Engineer: What surface of the target, a GYD domain-containing protein, does this antibody Fv cover?

Analyst: A helix, the neighbouring strands and nearby loops, where acidic side chains lie alongside hydrophobic patches. Every structure and binding effect described here comes from a prediction model, not a laboratory test.

Engineer: The target sequence is: MGTYMALVDVTDETVQNVQDLATVWGDLTGDIEALGGELIDAYAILGEHDFVVIFEADGRDGAFQTSVSIERYGLDTQTMEIIPVDDLGGLVQDI

The starting design is: VH: QVQLVQSGAEVKKPGASVKVSCKASGYISFFTRIHWVRQAPGQGLEWMGYIIIGLGITRYNEKFKGKATMTSDTSASTAYMELSSLRSDDTAVYYCARRVSVFHRGAYWGQGTTVTVSS VL: DIVMTQSPSTLSASVGDRVTITCKASQSIDNKLAWYQQKPGKAPKLLISDASTLQSGVPSRFSGSGSGTEFTLTISSLQPDDFATYFCQQSRPLPWTFGQGTKLEIK

Predicted structure:
């Protein structure tokens, strides 16, 4: 299990209003749970991307499955694993 | 910094209903899940379900479908659980709970609401 | 549903003892196990998340270990304040399920 962040862009012109997005968010919570993960949070953001989505998934394969699931709603994703900054000390100790 | 404050104890007769509230203080997002858990006297803990406060989306443990109804008021940062057609075996402490962080699953709990159903 | 089996059900120990409580899941839950302390009339208090992560404000005498199906809570030197019931909880998948509890009593 890992924690992932997706930078999300709306690419489907039919996904244009708040009601469509609310339905998409609702469906995603169920889809991600069905993959063994959890949608933890999402934020509308300023700048190049439209949303940040934070989710839990079962390793790399789970993260790819989740990203594909998001993209089926007319959304593009850039997905990355995240860890707390405090954990970086442990990872670099043997380098 | 996260606190869940629940409504006070209730004493009800069989056949009545009760509505328990759980108010969150501190940061609450649109996607925050409030879970409900019961503990009957001398018994373990049983998960009843959750509500996503901003979406109003619920998931119930099958055991409690038809007994419990979960709702929310996003502007008040409050989750509600209504129990209908109360019976004496619904006597329990009812807790709300939420995930502690983005990285860790464990939960912070409200103080609990005692519901007593006596005939 | 995932069955969480806790042992022992009751544990008698003296102040200063090292105590160990175990929790077994009926199938793998990765590291998605939490440990709670509950005192009479109080809500559960989170001690450890994700099998081994100690929560802020919890004394360092508490530790957790394990992954997959077997998990352990250890109190390295029991203090008088540690009298309580201890529960394990899995949070993946739904429904959440809990161990039946371990009542820790002082001799």
């Amino acid at each position: 299990m890992g924690t992932y962040m997706a930078l999300v862009d709306v690419t489907d012109e039919t996904v244009q209003n708040v009601q469509d997005l609310a339905t998409v968010w609702g469906d995603l919570t169920g889809d991600i749970e069905a993959l063994g993960g959890e949608l933890i949070d999402a934020y509308a953001i300023l700048g190049e991307h439209d949303f940040v989505v934070i989710f839990e998934a079962d390793g790399r394969d789970g993260a790819f499955q989740t990203s594909v699931s998001i993209e089926r709603y007319g959304l593009d994703t850039q997905t990355m694993e995240i860890i707390p900054v405090d954990d970086l000390g442990g990872l670099v100790q043997d380098i | 910094q996260v606190q869940l404050v629940q409504s006070g104890a209730e004493v009800k007769k069989p056949g009545a209903s009760v509505k328990v509230s759980c108010k969150a203080s501190g940061y609450i997002s649109f996607f925050t899940r409030i879970h409900w858990v019961r503990q009957a006297p001398g018994q373990g803990l049983e998960w009843m379900g959750y509500i996503i406060i901003g979406l109003g989306i619920t998931r119930y443990n099958e055991k409690f479908k038809g007994k419990a109804t979960m709702t929310s008021d996003t502007s008040a940062s409050t989750a509600y659980m209504e129990l209908s057609s109360l019976r004496s075996d619904d006597t329990a402490v009812y807790y709300c709970a939420r995930r502690v962080s983005v990285f860790h699953r464990g939960a912070y709990w409200g103080q609990g609401t005692t519901v007593t159903v006596s005939s | 549903d995932i069955v969480m089996t806790q042992s022992p059900s009751t544990l008698s120990a003296s102040v200063g003892d090292r105590v160990t409580i175990t929790c077994k899941a009926s199938q793998s839950i990765d590291n998605k196990l939490a440990w709670y302390q509950q005192k009479p009339g109080k809500a559960p208090k989170l001690l450890i998340s994700d099998a081994s992560t100690l929560q802020s404000g919890v004394p360092s005498r508490f530790s957790g270990s394990g992954s997959g199906t077997e998990f352990t809570l250890t109190i390295s030197s029991l203090q008088p304040d540690d009298f309580a019931t201890y529960f394990c909880q899995q949070s993946r998948p739904l429904p959440w399920t809990f161990g039946q509890g371990t009542k820790l009593e002082i001799k």

Numbering is sequential along each chain, and antibody residues are marked heavy or light. The first round is light L94Y in CDR-L3, where leucine only grazes target E33. Is it predicted to weaken binding?

Analyst: No, to strengthen it, so it is kept. Tyrosine rests against target E33 and hydrogen-bonds to E38, probably outweighing the salt bridge that heavy R105 loses with target E38.

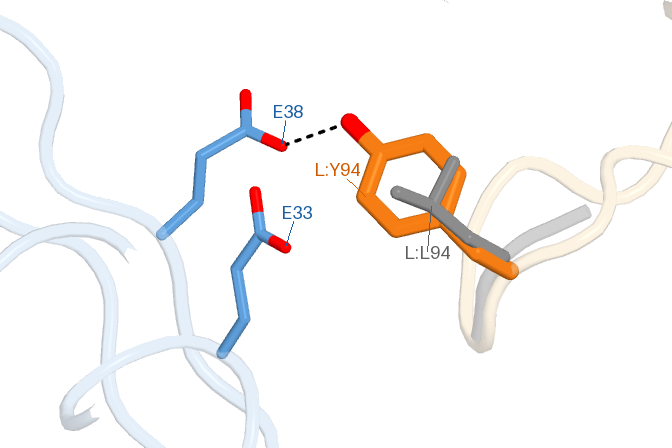
Light L94Y beside target E33 and E38, with the old side chain gray, the new one orange and target residues blue. The close-ups each come from a single predicted structure, whose polar contacts are dashed; the description keeps to bonds found in a majority of the models.

Engineer: Heavy R59 in CDR-H2 forms a salt bridge with target E33. Is heavy R59Q a stronger binder than the best design so far?

Analyst: No, it is predicted to be far weaker. Glutamine hardly reaches target E33, and heavy Y50, heavy V102 and light K32 also lose contacts. A long, positive side chain seems important beside this glutamate.

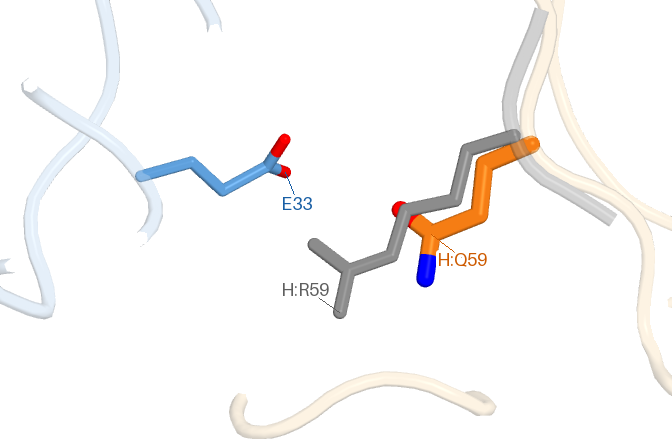
Heavy R59Q with target E33.

Engineer: Heavy F103 in CDR-H3 lies against target T3, I82, I83 and P84. Is the heavy F103Y variant a stronger binder?

Analyst: No, its computed binding is weaker. The ring loses target I82, while heavy Y50, light D30 and light Y94 lose contacts too. The added hydroxyl may fit poorly in this largely nonpolar patch.

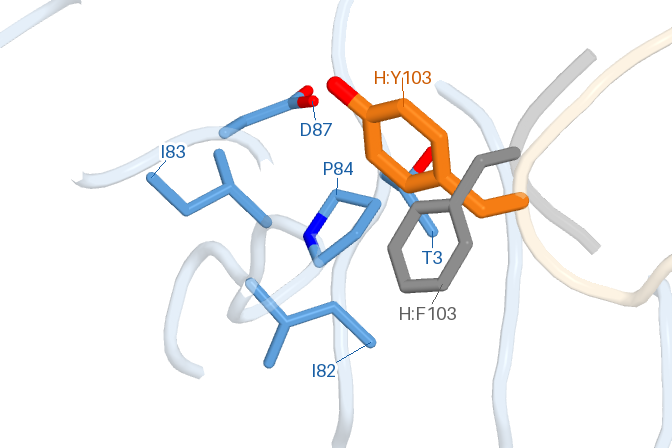
Heavy F103Y among target T3, I82, I83, P84 and D87.

Engineer: Heavy S29 in CDR-H1 hydrogen-bonds to target D41. What's the binding outcome of heavy S29N?

Analyst: A large predicted reduction. The variant has no reliable bound arrangement, so there are no contacts to interpret. Possibly the loop cannot accommodate a larger side chain here.

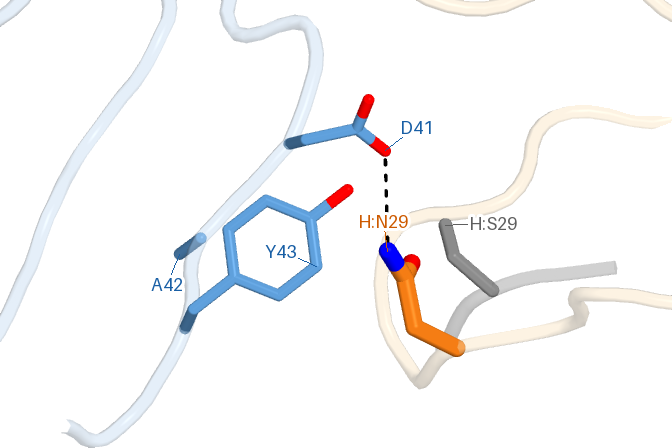
Heavy S29N with target D41, A42 and Y43.

Engineer: Heavy F31, also in CDR-H1, nestles against target W25, L39, D41 and A42. Does heavy F31R weaken binding?

Analyst: Yes, severely, in the prediction. The antibody's placement becomes uncertain, but putting a charge into a mostly hydrophobic patch is a plausible cause.

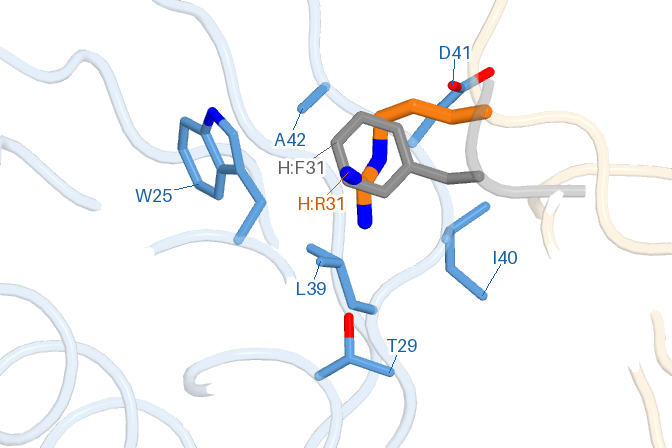
Heavy F31R with target W25, T29 and L39 through A42.

Engineer: Heavy I52 in CDR-H2 touches target T29. Does heavy I52N bind more strongly than the best design so far?

Analyst: No, it is modelled as weaker. Asparagine makes no lasting target contact, though heavy R105 regains its bridge to target E38. Isoleucine's nonpolar bulk may help support this loop against the helix.

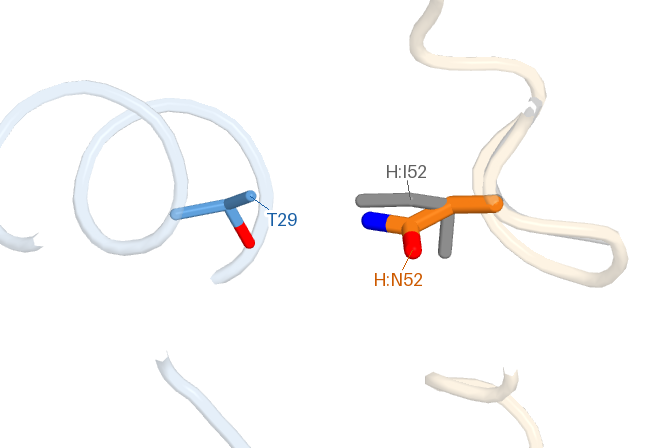
Heavy I52N with target T29.

Engineer: Heavy G54, in the same loop, has no steady contact with the target. Is the heavy G54S variant a stronger binder?

Analyst: Yes, it is predicted to be stronger, and it carries forward with light L94Y. Serine makes no steady contact either, but heavy F30 now meets target W25, while heavy I52 leaves target T29. The benefit looks indirect, perhaps through a change in loop shape.

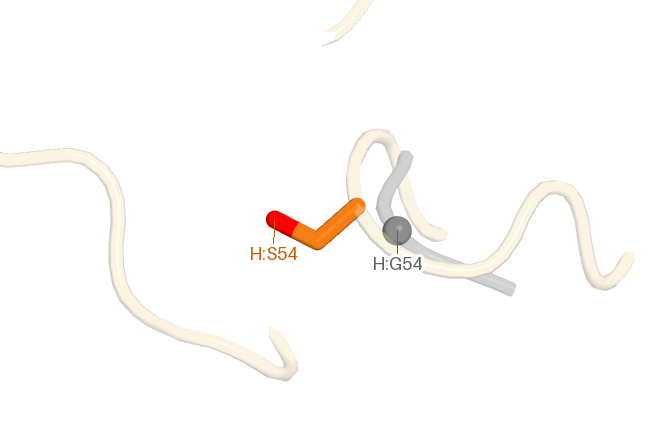
Heavy G54S, with no target residue near enough to draw.

Engineer: Back to heavy S29 and its hydrogen bond to target D41. What's the outcome of heavy S29G?

Analyst: A predicted improvement, also kept. Glycine only brushes target D41, but heavy Y27 now lies against that aspartate and hydrogen-bonds to both it and target Y43. Removing the side chain may let the loop settle, which would also fit asparagine's poor showing.

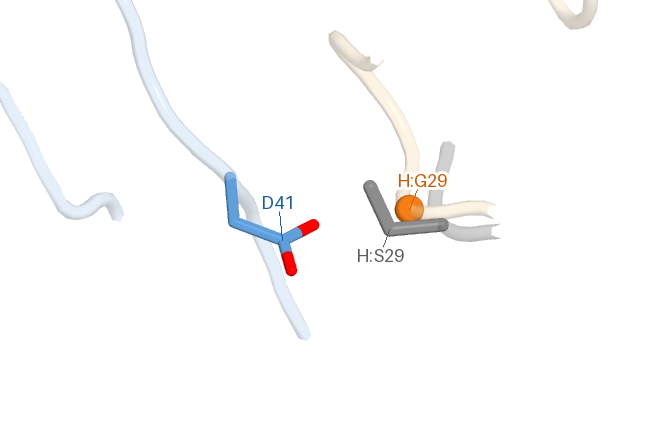
Heavy S29G with target D41.

Engineer: Heavy F31 now touches target I40 as well as W25, L39, D41 and A42. Does heavy F31N weaken binding?

Analyst: Yes, computed binding falls sharply. Asparagine touches target W25, I40 and D41, and hydrogen-bonds to W25 and the backbone of L39 and I40. However, heavy Y27 loses its newly gained contacts. Together with the arginine result, this suggests polar groups cannot substitute for the ring's hydrophobic bulk.

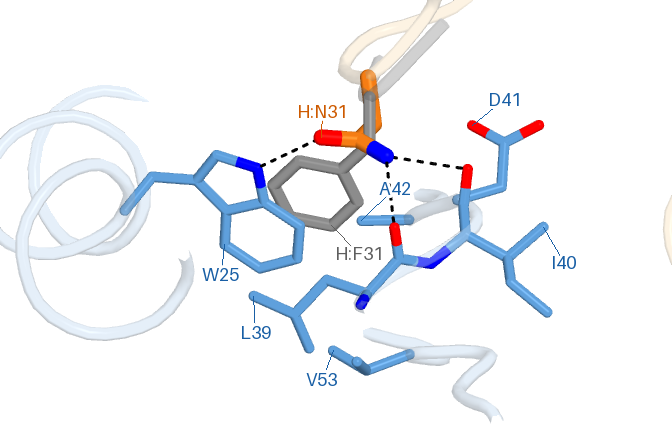
Heavy F31N among target W25, L39 through A42, and V53.

Engineer: Heavy Y50 in CDR-H2 leans on target E33 and hydrogen-bonds to it. Is heavy Y50W stronger than the best design so far?

Analyst: No, weaker by prediction. Tryptophan merely skims target T29 and E33, although heavy R105 recovers its bridge to target E38. The larger ring probably cannot reproduce the placement of tyrosine's hydroxyl.

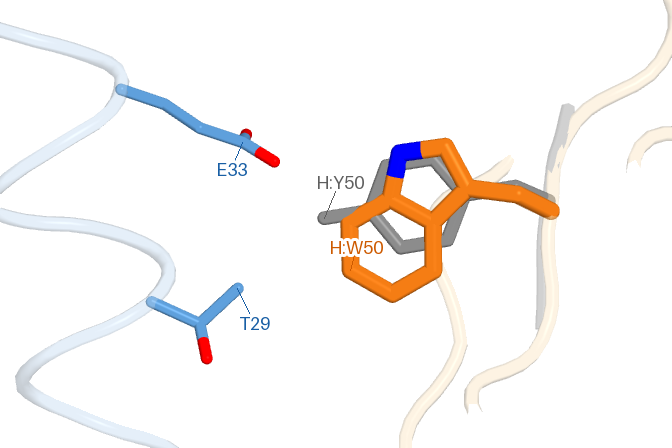
Heavy Y50W with target T29 and E33.

Engineer: Light R92 in CDR-L3 forms a salt bridge with target D58. Is the light R92Y variant a stronger binder?

Analyst: No, it is expected to bind about as well, so arginine stays. Tyrosine hydrogen-bonds to target D58 and rests on M1 and G36, which may make up for the lost charge pair.

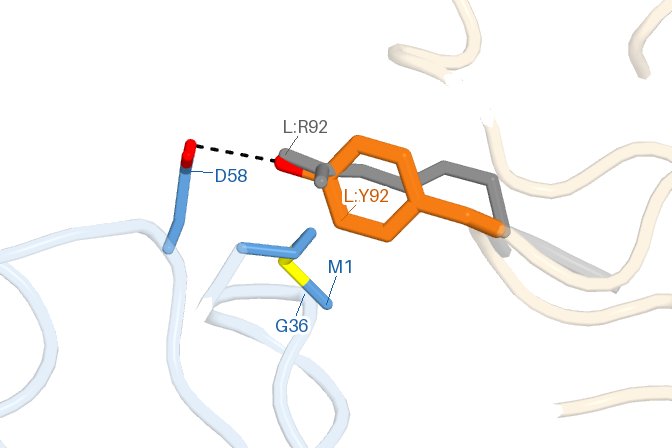
Light R92Y with target M1, G36 and D58.

Engineer: Light Y94 sits against target E33 and hydrogen-bonds to E38. What's the binding outcome of light Y94D?

Analyst: A predicted reduction. Aspartate holds no steady target contact, and the return of heavy R105's bridge to target E38 doesn't compensate. Aspartate is probably too short, and the target's glutamates may repel it.

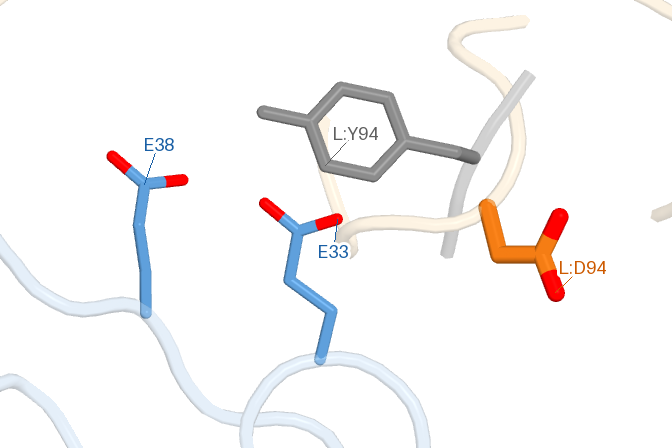
Light Y94D with target E33 and E38.

Engineer: Heavy I57 in CDR-H2 rests on target G26 in the helix. Does heavy I57S weaken binding?

Analyst: No, modelled binding looks unaffected, and the replacement isn't kept. Serine scarcely reaches target G26. Heavy I52 returns to target T29, while heavy Y27 stops packing against target Y43, so the gains and losses may cancel.

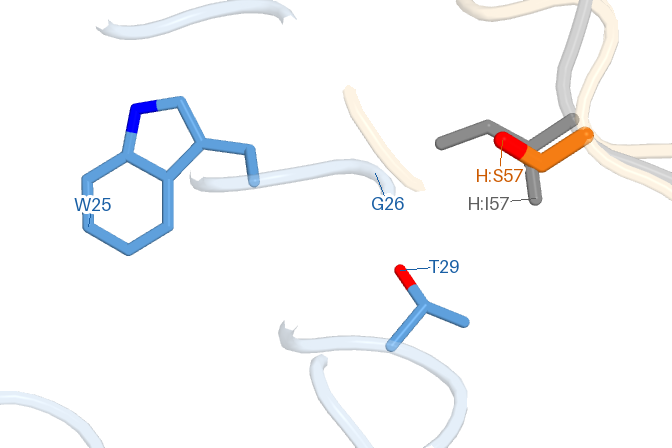
Heavy I57S with target W25, G26 and T29.

Engineer: Light K32 in CDR-L1 touches target M1 and forms a salt bridge with E56. Is light K32D stronger than the best design so far?

Analyst: No, the predictions are about equivalent, so lysine stays. Aspartate loses the bridge and only grazes target M1, while light R92 gains contact with target G36. The charge reversal may be tolerated because heavy R99 and R105 still pair with target E56.

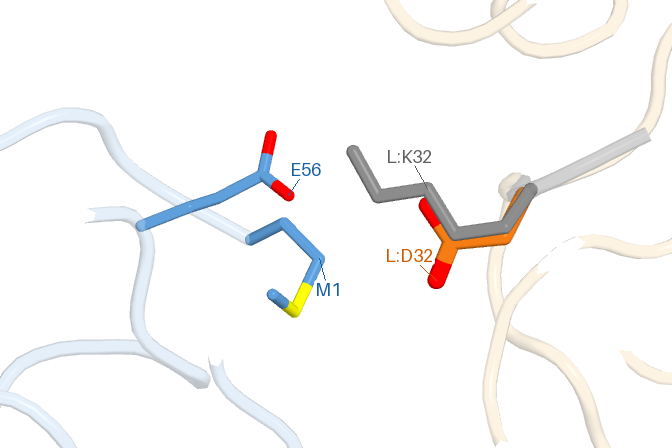
Light K32D with target M1 and E56.

Engineer: Light R92 still bridges to target D58. Is the light R92N variant a stronger binder?

Analyst: No, its computed binding is much the same, and arginine remains. Asparagine hydrogen-bonds to the backbone of target G36, and heavy R105 regains target E38. As with tyrosine, other contacts seem able to stand in for the bridge.

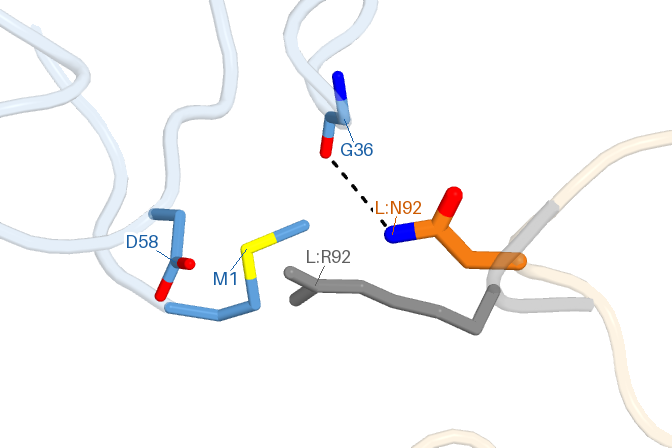
Light R92N with target M1, G36 and D58.

Engineer: Which design comes out best overall?

Analyst: The one combining light L94Y, heavy G54S and heavy S29G. It is predicted to bind far better than the start, with a confidently modelled interface.

Its sequence is: VH: QVQLVQSGAEVKKPGASVKVSCKASGYIGFFTRIHWVRQAPGQGLEWMGYIIISLGITRYNEKFKGKATMTSDTSASTAYMELSSLRSDDTAVYYCARRVSVFHRGAYWGQGTTVTVSS VL: DIVMTQSPSTLSASVGDRVTITCKASQSIDNKLAWYQQKPGKAPKLLISDASTLQSGVPSRFSGSGSGTEFTLTISSLQPDDFATYFCQQSRPYPWTFGQGTKLEIK

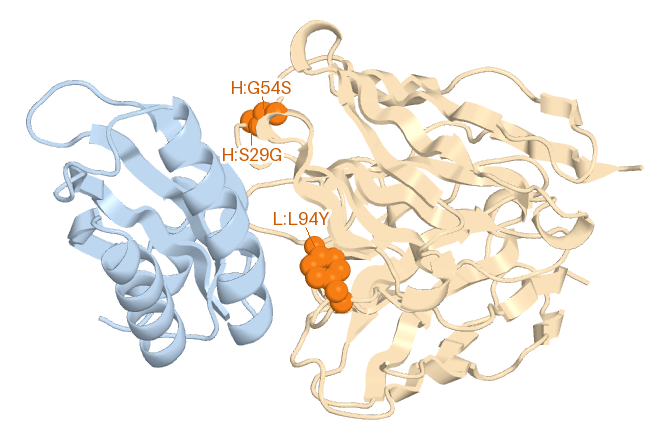
The whole final complex, with the target pale blue, the binder pale orange and side chains that differ from the start as orange spheres.

Engineer: So what does this target want from a binder?

Analyst: The predictions favor phenylalanine on the hydrophobic patches: heavy F31 against target W25 and L39 through A42, and heavy F103 against target T3 and I82 through P84. Around target E33 and E38, they favor positive charge and tyrosine hydroxyls, supplied by heavy R59, heavy Y50 and light Y94. Heavy R33, R99 and R105 also pair with target glutamates, though no round tests them.

They also favor glycine at heavy 29 and serine at heavy 54, apparently for helping heavy Y27 and F30 reach the target. Heavy 57, light 32 and light 92 tolerate the replacements tried.

The changes they disfavor are polar residues at heavy 31 or 52, asparagine at heavy 29, an added hydroxyl at heavy 103, tryptophan at heavy 50, loss of the arginine at heavy 59, and an aspartate at light 94 facing the target's own acidic side chains.